# Editing a nanobody against a Sel1 repeat protein

The starting design is a nanobody of 121 residues that the prediction cannot seat reliably anywhere on its target, a Sel1 repeat-containing protein from *Prevotella ruminicola* (possibly just one domain of it).

Target: MPKERNKADGYREKAYEGDTKAMNNLGVCYERGTGVKVSLELAFEWYMKAAEQGDVYGCFNVGECYSRRWRCTCQGDKKDRGVNR

Starting nanobody: QVQLQESGGGLVQAGGSLRLSCAASGRTFSINAMGWFRQAPGTEREFVAAIIRSDGSTYYADSVKGRFTISIDKAKNTVYLQMNSLKPEDTAVYYCAALVREDPFSGNIYWGQGTQVTVSS

Computed backbone of the complex, before any changes:
């Protein structure tokens, strides 16, 4: 099915082909809302998929997700800019 | 642009302890995280531990939790791995790694040369 291609679409295609670098970049797209709606849950899932294959970037990205949970809400549609007390 | 130098490897008896160090130099202000990986002969490299530079949060492989502790001297950009209760299966070449991100998409991983840890029974 043809649709407008963006950065996330390219990463998704390669990620499904097993490219762990693309898995990590797709995670960044979900974390930042680049070409997709923000979803910290999907960002974490893609980072974990890369980590499970032994990918170094994935392992570090999973660690960053753990460190940032309190600063960033992990609810996909809710935007709290990470200003917490 | 980042150079990593490990030290502290060696031969130790099972149950013993060893402390690895990894000093980063070069463009160290760009480092987001540092960590340790290891590789034994005939196996794939495996994650051991990571520490996030910004807040000191740590993450460990299940096989080393409770025995290994990663720490960082942020001012020196030096990470340490304290390895206690060592087992023969911890025998491997240990590699320091640093993650550098200059943009929000994918960064570079820099590696040290590795240091051998051998645990004899």
């Amino acid at each position: 099915m043809p649709k407008e291609r963006n950065k996330a679409d390219g990463y998704r295609e390669k990620a499904y082909e097993g490219d762990t670098k693309a898995m990590n970049n797709l995670g960044v797209c979900y974390e930042r809302g680049t070409g997709v709606k923000v979803s910290l849950e999907l960002a974490f899932e893609w980072y974990m998929k890369a980590a499970e294959q032994g990918d170094v970037y994935g392992c570090f990205n999973v660690g960053e997700c753990y460190s940032r949970r309190w600063r960033c809400t992990c609810q996909g549609d809710k935007k709290d800019r990470g200003v917490n007390r | 642009q980042v150079q990593l130098q490990e030290s502290g490897g060696g031969l130790v008896q099972a149950g013993g302890s060893l402390r690895l160090s990894c000093a980063a130099s070069g463009r160290t202000f760009s480092i987001n995280a540092m960590g340790w990986f290891r590789q034994a002969p005939g196996t794939e490299r495996e994650f051991v531990a990571a520490i996030i530079r910004s807040d000191g949060s740590t993450y460990y492989a299940d096989s080393v939790k409770g025995r290994f502790t990663i720490s960082i001297d942020k001012a020196k950009n030096t990470v340490y791995l304290q390895m206690n209760s060592l087992k023969p299966e911890d025998t491997a070449v240990y590699y320091c790694a640093a993650l550098v991100r200059e943009d929000p998409f994918s960064g570079n991983i820099y590696w040290g040369q590795g240091t051998q840890v051998t645990v004899s029974s």

Every structure and outcome here comes from computation, not experiment. Each mutant is compared with the template, the best design so far. Edited residues always belong to the binder, and numbering is sequential along each chain rather than following an antibody scheme.

## Ala50 to Pro, Asn108 to Asp

Q: Ala50 in CDR2 and Asn108 in CDR3 have no reliable contacts to lose. Do these edits give the target a stronger predicted partner?

A: Yes, a far stronger one, which becomes the template. Pro50 packs against target Cys59 and Phe60, while Asp108 only grazes target Tyr57. Proline's compact, nonpolar ring plausibly suits that hydrophobic patch, though either edit could be responsible.

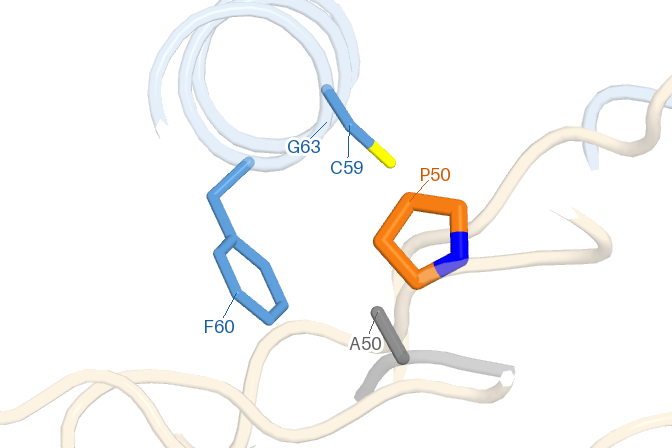
Ala50 to Pro beside target Cys59, Phe60 and Gly63, with the old side chain gray, the new one orange and target residues blue. Dashes in these pictures mark polar contacts in a single prediction; the discussion ignores those that don't recur across predictions.

## Leu99 to Gln, Phe105 to Trp

Q: In CDR3, Leu99 rests on target Tyr57 and Phe60, and Phe105 on target Val28. Do these edits make the modelled binder less effective?

A: No, more effective, and both carry forward. Gln99 keeps only the Phe60 contact, and Trp105 finds no steady partner. Binder Asn32 gains a hydrogen bond to target Glu64, while binder Arg101 loses one to target Asn61. These contacts do not readily explain the gain.

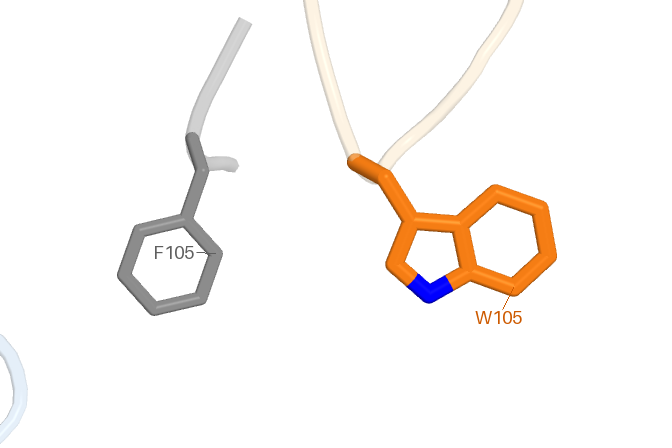
Phe105 to Trp, with the old binder laid onto the new pose and no target residue close enough to draw.

## Pro50 to Trp, Tyr59 to Val

Q: Pro50 sits on target Cys59 and Phe60. Its CDR2 neighbor Tyr59 packs against target Met48, Val62, Gly63 and Tyr66 and hydrogen-bonds to the target's Cys59 backbone. With these edits, would predicted binding get stronger?

A: No, it would weaken sharply, leaving no dependable pose. Tryptophan may crowd the patch, and valine has neither tyrosine's reach nor its hydroxyl.

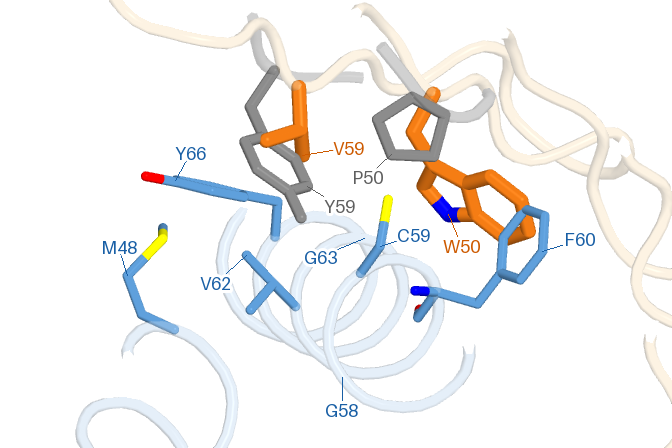
Pro50 to Trp and Tyr59 to Val, laid onto the earlier pose near target Met48, Cys59, Phe60 and Tyr66.

## Pro50 to Tyr, Tyr59 to Phe

Q: The same two residues, both touching target Cys59, now become aromatic replacements. Is that likely to strengthen modelled binding?

A: No, it weakens greatly, and again no pose is trustworthy. Phe59 keeps a ring but cannot make the side-chain hydrogen bond. That loss, the bulk at position 50, or both may be to blame.

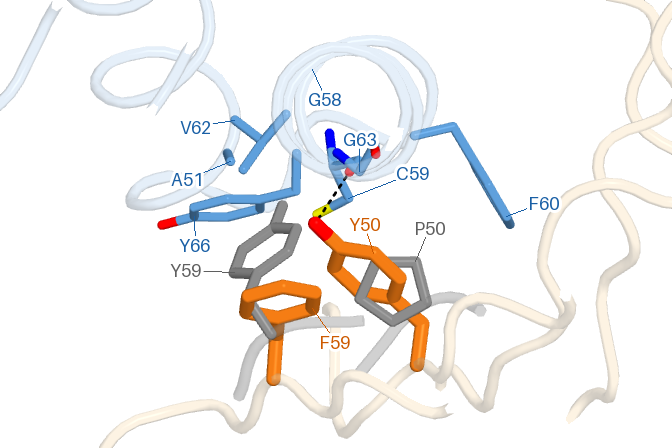
Pro50 to Tyr and Tyr59 to Phe near target Cys59, Phe60, Val62 and Tyr66.

## Ala33 to Gly, Gln99 to Pro

Q: Ala33 in CDR1 and Gln99 both lean on target Phe60. True or false: these edits strengthen predicted binding.

A: True, by a wide margin, and this mutant is the new template. The pose shifts. Gly33 only brushes Phe60, but Pro99 covers target Val56, Tyr57 and Phe60. Binder Ala97 reaches Val56, while binder Ile109 leaves Phe60. New hydrogen bonds join binder Arg45 to the target's Gly54 backbone and the binder's Val100 backbone to Tyr57. Proline may brace CDR3 against this hydrophobic surface, although glycine's share is unknown.

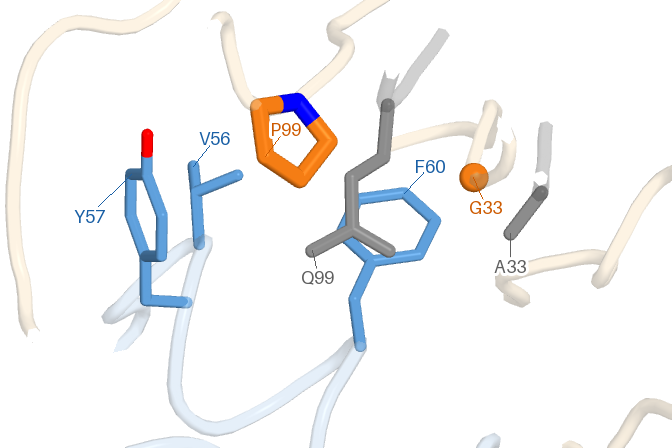
Gln99 to Pro and Ala33 to Gly with target Val56, Tyr57 and Phe60.

## Gly35 to Tyr, Ser106 to Ala

Q: Gly35 in CDR1 hardly touches target Phe60. Ser106 in CDR3 packs on target Lys21 and hydrogen-bonds to its backbone and to target Asn24 and Asn25. Do these edits give the target a stronger predicted partner?

A: No, a much weaker one. Tyr35 reaches target Val56, Cys59 and Phe60, but binder Pro50 loses its packing and binder Phe37 leaves Phe60. Ala106 keeps the Lys21 packing and only its own backbone bond to Asn25. Crowding and the missing hydroxyl could both contribute.

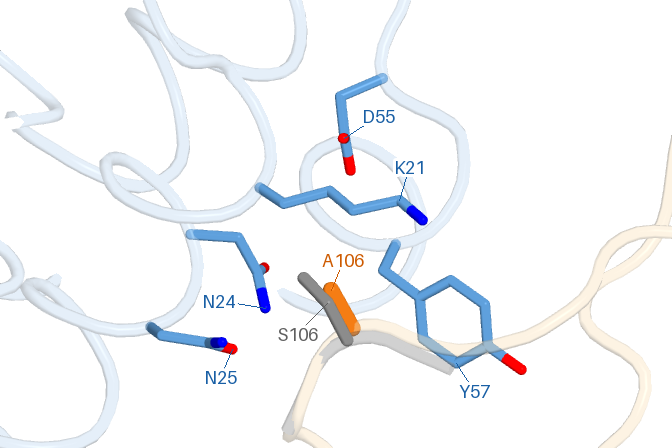
Ser106 to Ala among target Lys21, Asn24 and Asn25.

## Pro50 to Gln, Thr58 to Phe

Q: Pro50 lies against target Cys59 and Phe60, while Thr58 in CDR2 has no lasting contact. Do these edits make the modelled binder less effective?

A: Yes, far less. Gln50 touches the same pair and Phe58 finds no steady partner, but the pose moves, costing contacts from binder framework residues Phe37, Arg45 and Phe47. A flexible, polar glutamine may seat the binder less well than proline.

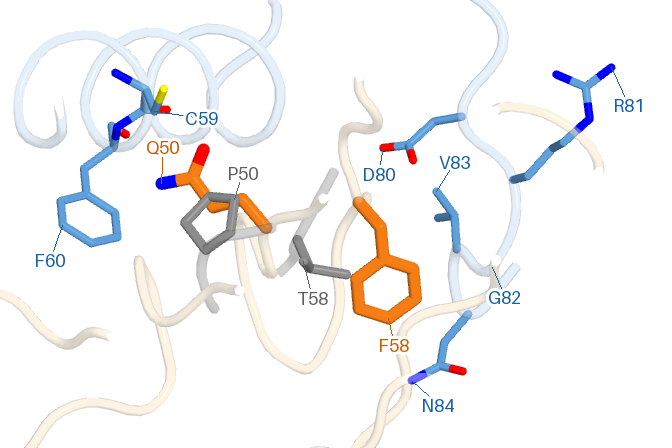
Pro50 to Gln and Thr58 to Phe, with target Cys59, Phe60 and Asp80 through Asn84.

## Ser57 to Val, Asp108 to Ile

Q: Ser57 in CDR2 touches target Ser67, and Asp108's backbone hydrogen-bonds to target Tyr57. With these edits, would predicted binding get stronger?

A: No, it would fall steeply. Val57 adds target Tyr66 and Arg85, Ile108 keeps the backbone bond, and binder Thr58 gains one with target Asn84. The contacts leave the drop unexplained, though both edits replace polar groups with greasy ones.

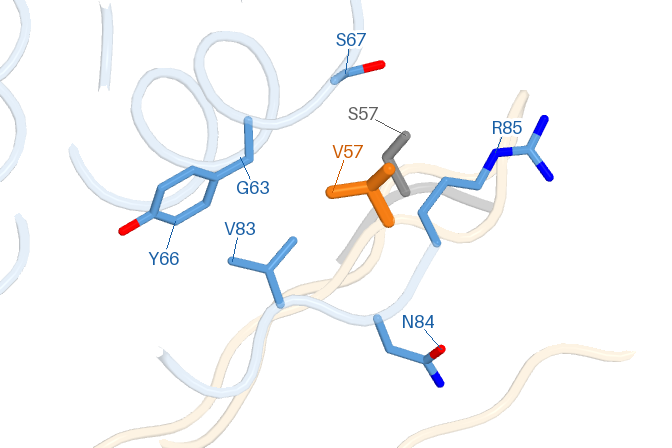
Ser57 to Val near target Tyr66, Ser67 and Arg85.

## Ser57 to Tyr, Trp105 to Thr

Q: Ser57 meets target Ser67, and in the current pose Trp105 lies across target Tyr11, Asn25, Val28 and Cys29. Are these edits likely to strengthen modelled binding?

A: No, it weakens greatly. Tyr57 of the binder adds target Tyr66, but Thr105 merely skims the surface. Threonine is probably too small to replace the broad indole ring, although position 57 may share the blame.

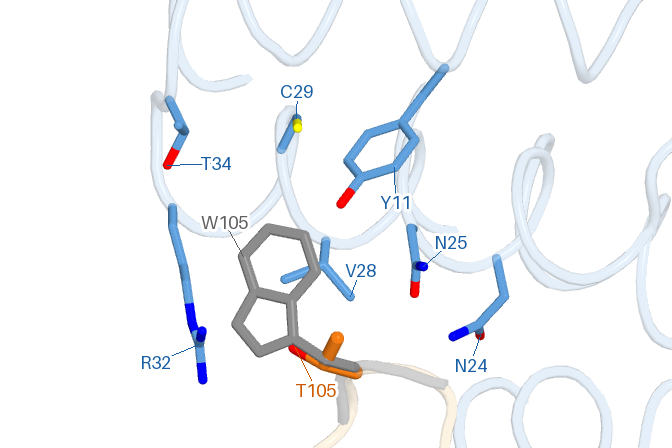
Trp105 to Thr near target Tyr11, Asn25, Val28 and Cys29.

## Pro99 to Gln, Arg101 to Tyr

Q: Pro99 covers target Val56, Tyr57 and Phe60, and the backbone of Arg101 in CDR3 bonds to that tyrosine. True or false: these edits strengthen predicted binding.

A: False; it gets much weaker. Gln99 retains only Phe60, and Tyr101 grazes target Glu64. Backbone bonds from binder Val100 and Pro104 disappear, while binder Gly107 gains one to Tyr57. This rearrangement fits the idea that proline holds the loop in shape.

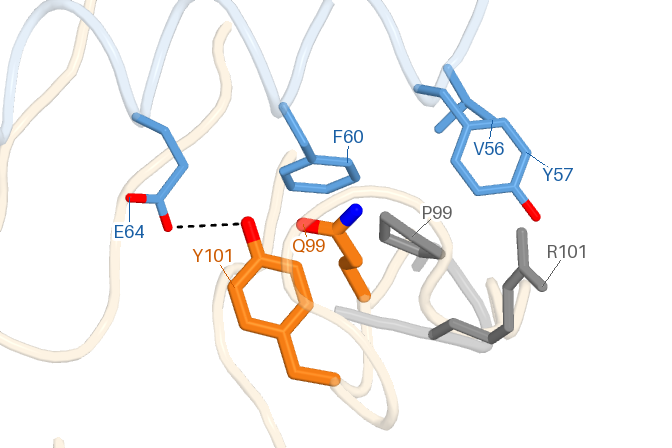
Pro99 to Gln and Arg101 to Tyr with target Val56, Tyr57, Phe60 and Glu64.

## Pro104 to Leu, Ser106 to Asn

Q: Pro104 in CDR3 packs on target Val28 and Arg32, its backbone bonding to target Asn24 and Asn61. Ser106 bonds to target Lys21, Asn24 and Asn25. Do these edits give the target a stronger predicted partner?

A: No, a roughly equivalent one, so the template stays. Leu104 keeps both backbone bonds and packs instead on target Tyr57, Phe60 and Asn61. Asn106 keeps the backbone bond to Asn25 and trades serine's other hydrogen bonds for one to target Asp55. The new contacts appear to offset the lost ones.

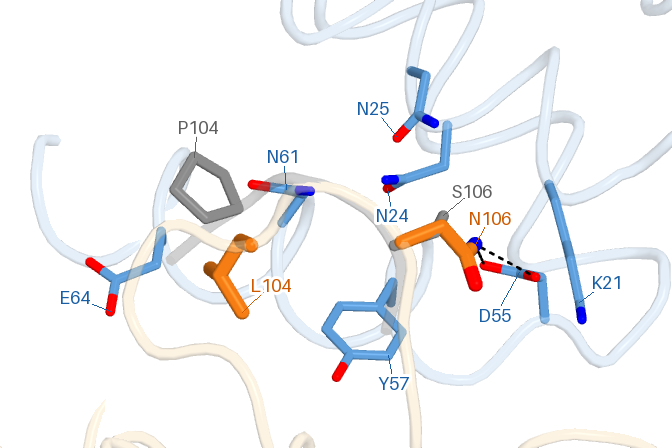
Pro104 to Leu and Ser106 to Asn near target Asn24, Asn25, Asp55, Tyr57 and Asn61.

## Ala97 to Leu, Ser106 to Thr

Q: Ala97, at the base of CDR3, touches target Val56, and Ser106 nestles among target Lys21, Asn24 and Asn25. Do these edits make the modelled binder less effective?

A: Yes, much less. Leu97 adds target Phe60, but binder Phe37, Arg45 and Phe47 each lose a contact. Thr106 makes no hydrogen bonds to the target despite its hydroxyl. Its branched shape may fit poorly, and leucine may displace the framework.

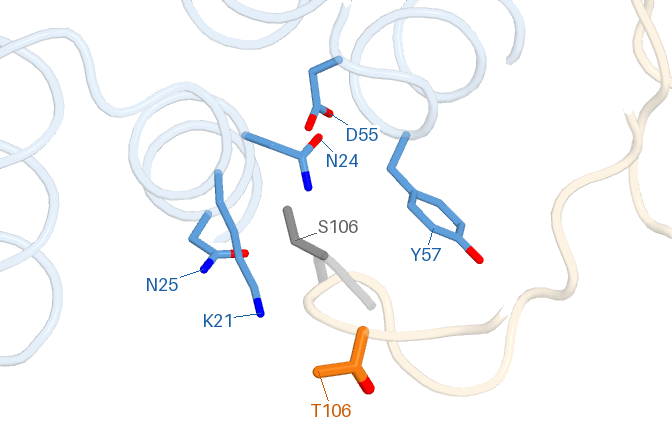
Ser106 to Thr beside target Lys21, Asn24, Asn25 and Tyr57.

## Pro99 to Leu, Val100 to Ala

Q: Pro99 spans target Val56, Tyr57 and Phe60, and Val100's backbone bonds to the tyrosine. With these edits, would predicted binding get stronger?

A: No, it would weaken greatly. Leu99 misses Val56, Ala100 loses steady contact, and binder Pro104 loses its bond to target Asn24. The pattern resembles the Gln99 reversion, suggesting that proline's rigidity matters beyond being nonpolar.

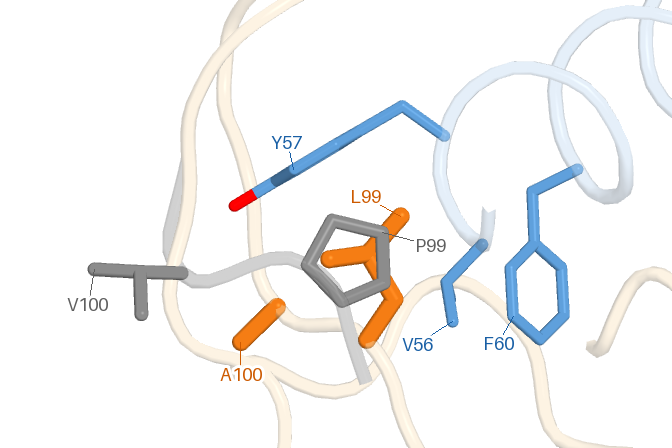
Pro99 to Leu and Val100 to Ala with target Val56, Tyr57 and Phe60.

## Ser106 to Leu, Gly107 to Ala

Q: Ser106 bonds to target Lys21, Asn24 and Asn25, while Gly107 just brushes target Tyr57. Are these edits likely to strengthen modelled binding?

A: No, it drops sharply. Ala107 packs on Tyr57, but Leu106 has no steady contact and binder Pro104 loses both backbone bonds. Leucine's side chain cannot satisfy this polar site, and replacing glycine may distort the loop.

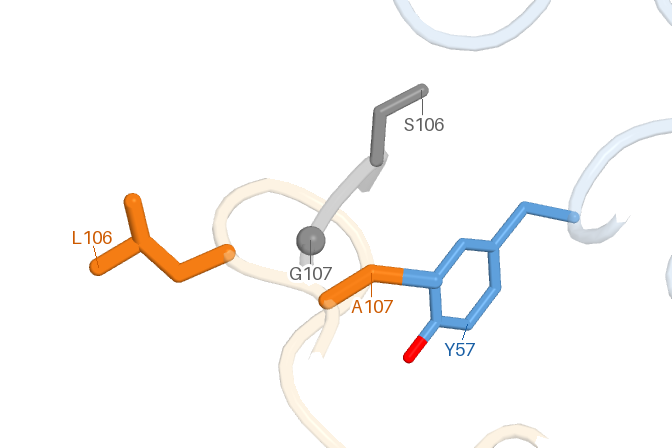
Ser106 to Leu and Gly107 to Ala near target Tyr57, with the old binder laid onto the new pose.

## Trp105 to Phe, Ser106 to Asn

Q: Trp105 covers target Tyr11, Asn25, Val28 and Cys29, next to Ser106 and its hydrogen bonds. True or false: these edits strengthen predicted binding.

A: False; it gets weaker. Phe105 no longer reaches Cys29, and Asn106 again bonds to target Asp55. Since Asn106 was tolerated alongside Leu104, the smaller ring is the likelier cause, unless leucine was compensating there.

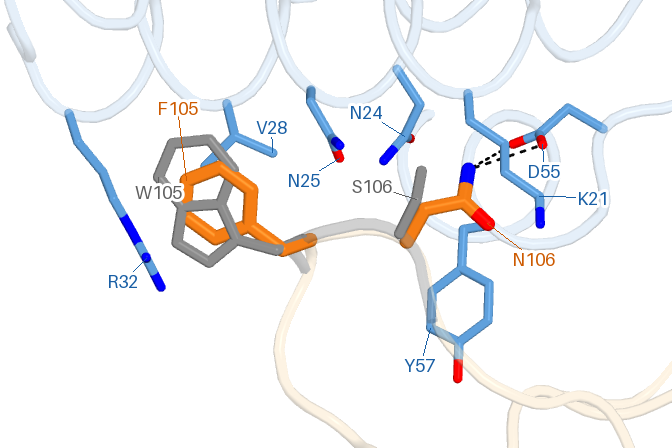
Trp105 to Phe and Ser106 to Asn near target Lys21, Asn25, Val28 and Asp55.

## Pro50 to Gly, Asp103 to Trp

Q: Pro50 packs on target Cys59 and Phe60, while Asp103 in CDR3 skims target Arg32 and Tyr57. Do these edits give the target a stronger predicted partner?

A: No, a far weaker one. Trp103 packs on target Val28, Arg32, Tyr57 and Asn61, but Gly50 loses steady contact, the pose shifts, and binder Arg45 and Phe47 lose partners. Glycine may leave a gap where proline sat.

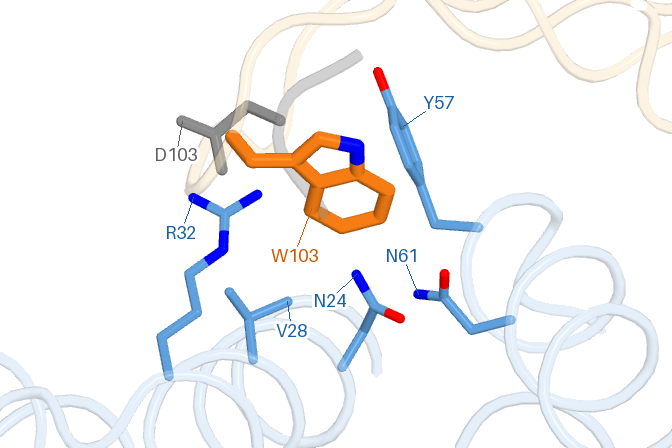
Asp103 to Trp near target Val28, Arg32, Tyr57 and Asn61, with the old binder laid onto the new pose.

## Ile51 to Leu, Gly107 to Tyr

Q: Ile51 in CDR2 grazes target Phe60, and Gly107 grazes target Tyr57. Do these edits make the modelled binder less effective?

A: Yes, far less. Leu51 remains peripheral and Tyr107 packs on Tyr57, yet the pose moves and binder Arg45 and Phe47 again lose contacts. A side chain at 107 may disturb how the loop sits.

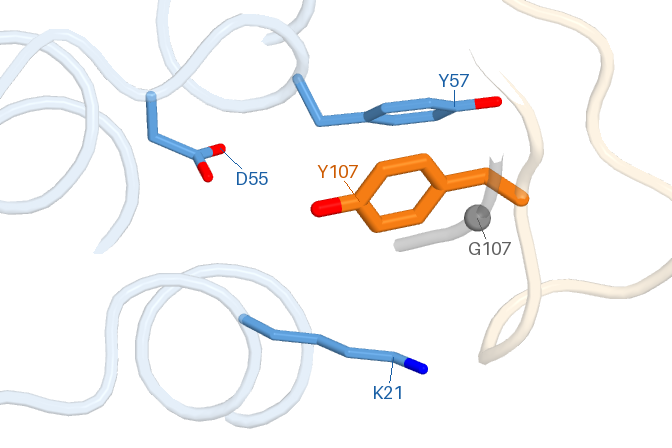
Gly107 to Tyr near target Lys21, Asp55 and Tyr57.

## Ser57 to Ala, Gly107 to Val

Q: Ser57 touches target Ser67, and Gly107 lies lightly against target Tyr57. With these edits, would predicted binding get stronger?

A: No, it would weaken greatly. Ala57 keeps its contact, and Val107 packs on target Tyr57 and bonds to it through the backbone. However, binder Pro104 loses both backbone bonds, as it did with Ala107, hinting that the loop needs glycine's flexibility.

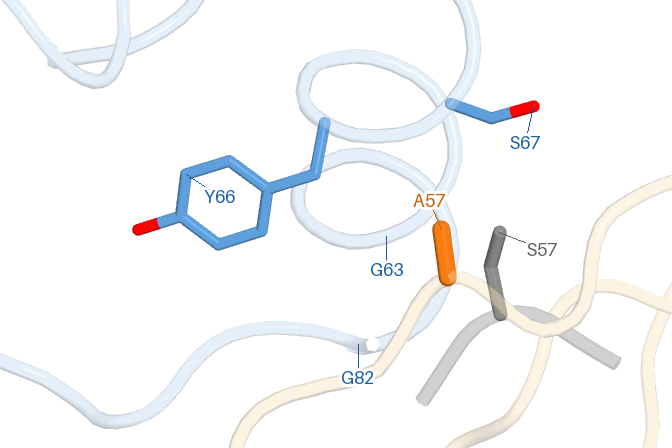
Ser57 to Ala near target Gly63, Tyr66 and Ser67.

## The resulting design

The best design carries Ala33 to Gly, Ala50 to Pro, Leu99 to Pro (by way of Gln), Phe105 to Trp and Asn108 to Asp. It has a confident modelled interface and is predicted to bind far better than the start.

Final nanobody: QVQLQESGGGLVQAGGSLRLSCAASGRTFSINGMGWFRQAPGTEREFVAPIIRSDGSTYYADSVKGRFTISIDKAKNTVYLQMNSLKPEDTAVYYCAAPVREDPWSGDIYWGQGTQVTVSS

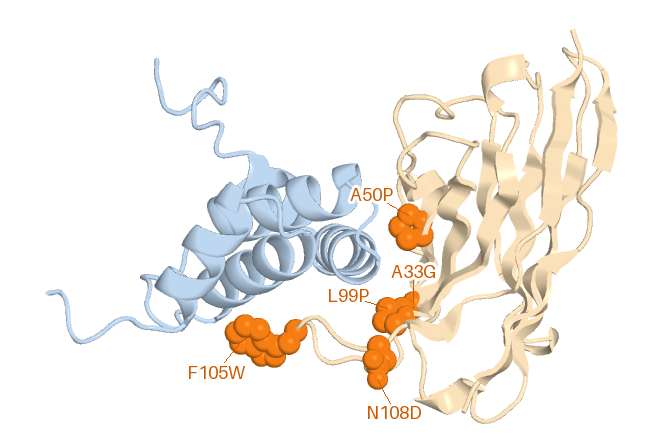
The whole final complex, with the target pale blue, the binder pale orange and side chains that differ from the start as orange spheres.

## What this target wants

All edits came in pairs, so preferences at single positions are inferences.

The predictions favor close nonpolar packing on target Val56, Tyr57, Cys59 and Phe60. Compact, rigid prolines at binder positions 50 and 99 supply it, supported by Ala97, Ile109 and framework residues Phe37, Phe47 and Trp111. Beside this patch, they favor Tyr59, whose ring and hydroxyl can provide both packing and a hydrogen bond, and a pose that lets Arg45 reach the target's Gly54 backbone.

In CDR3, they favor a broad tryptophan at 105 over target Tyr11, Val28 and Cys29, and a small hydrogen-bonding residue at 106: serine, or possibly asparagine. Position 104 appears to accept proline or leucine. The loop's shape seems equally important, with backbone bonds from 100, 101 and 108 to target Tyr57 and from 104 to target Asn24 and Asn61.

The predictions discourage replacing either Pro50 or Pro99, adding bulk at 35 or 97, shrinking Trp105, putting nonpolar or branched residues at 106, and replacing Ser57 or Gly107. Above all, avoid judging an edit by its new contacts alone, since these often come at the cost of others across the modelled interface.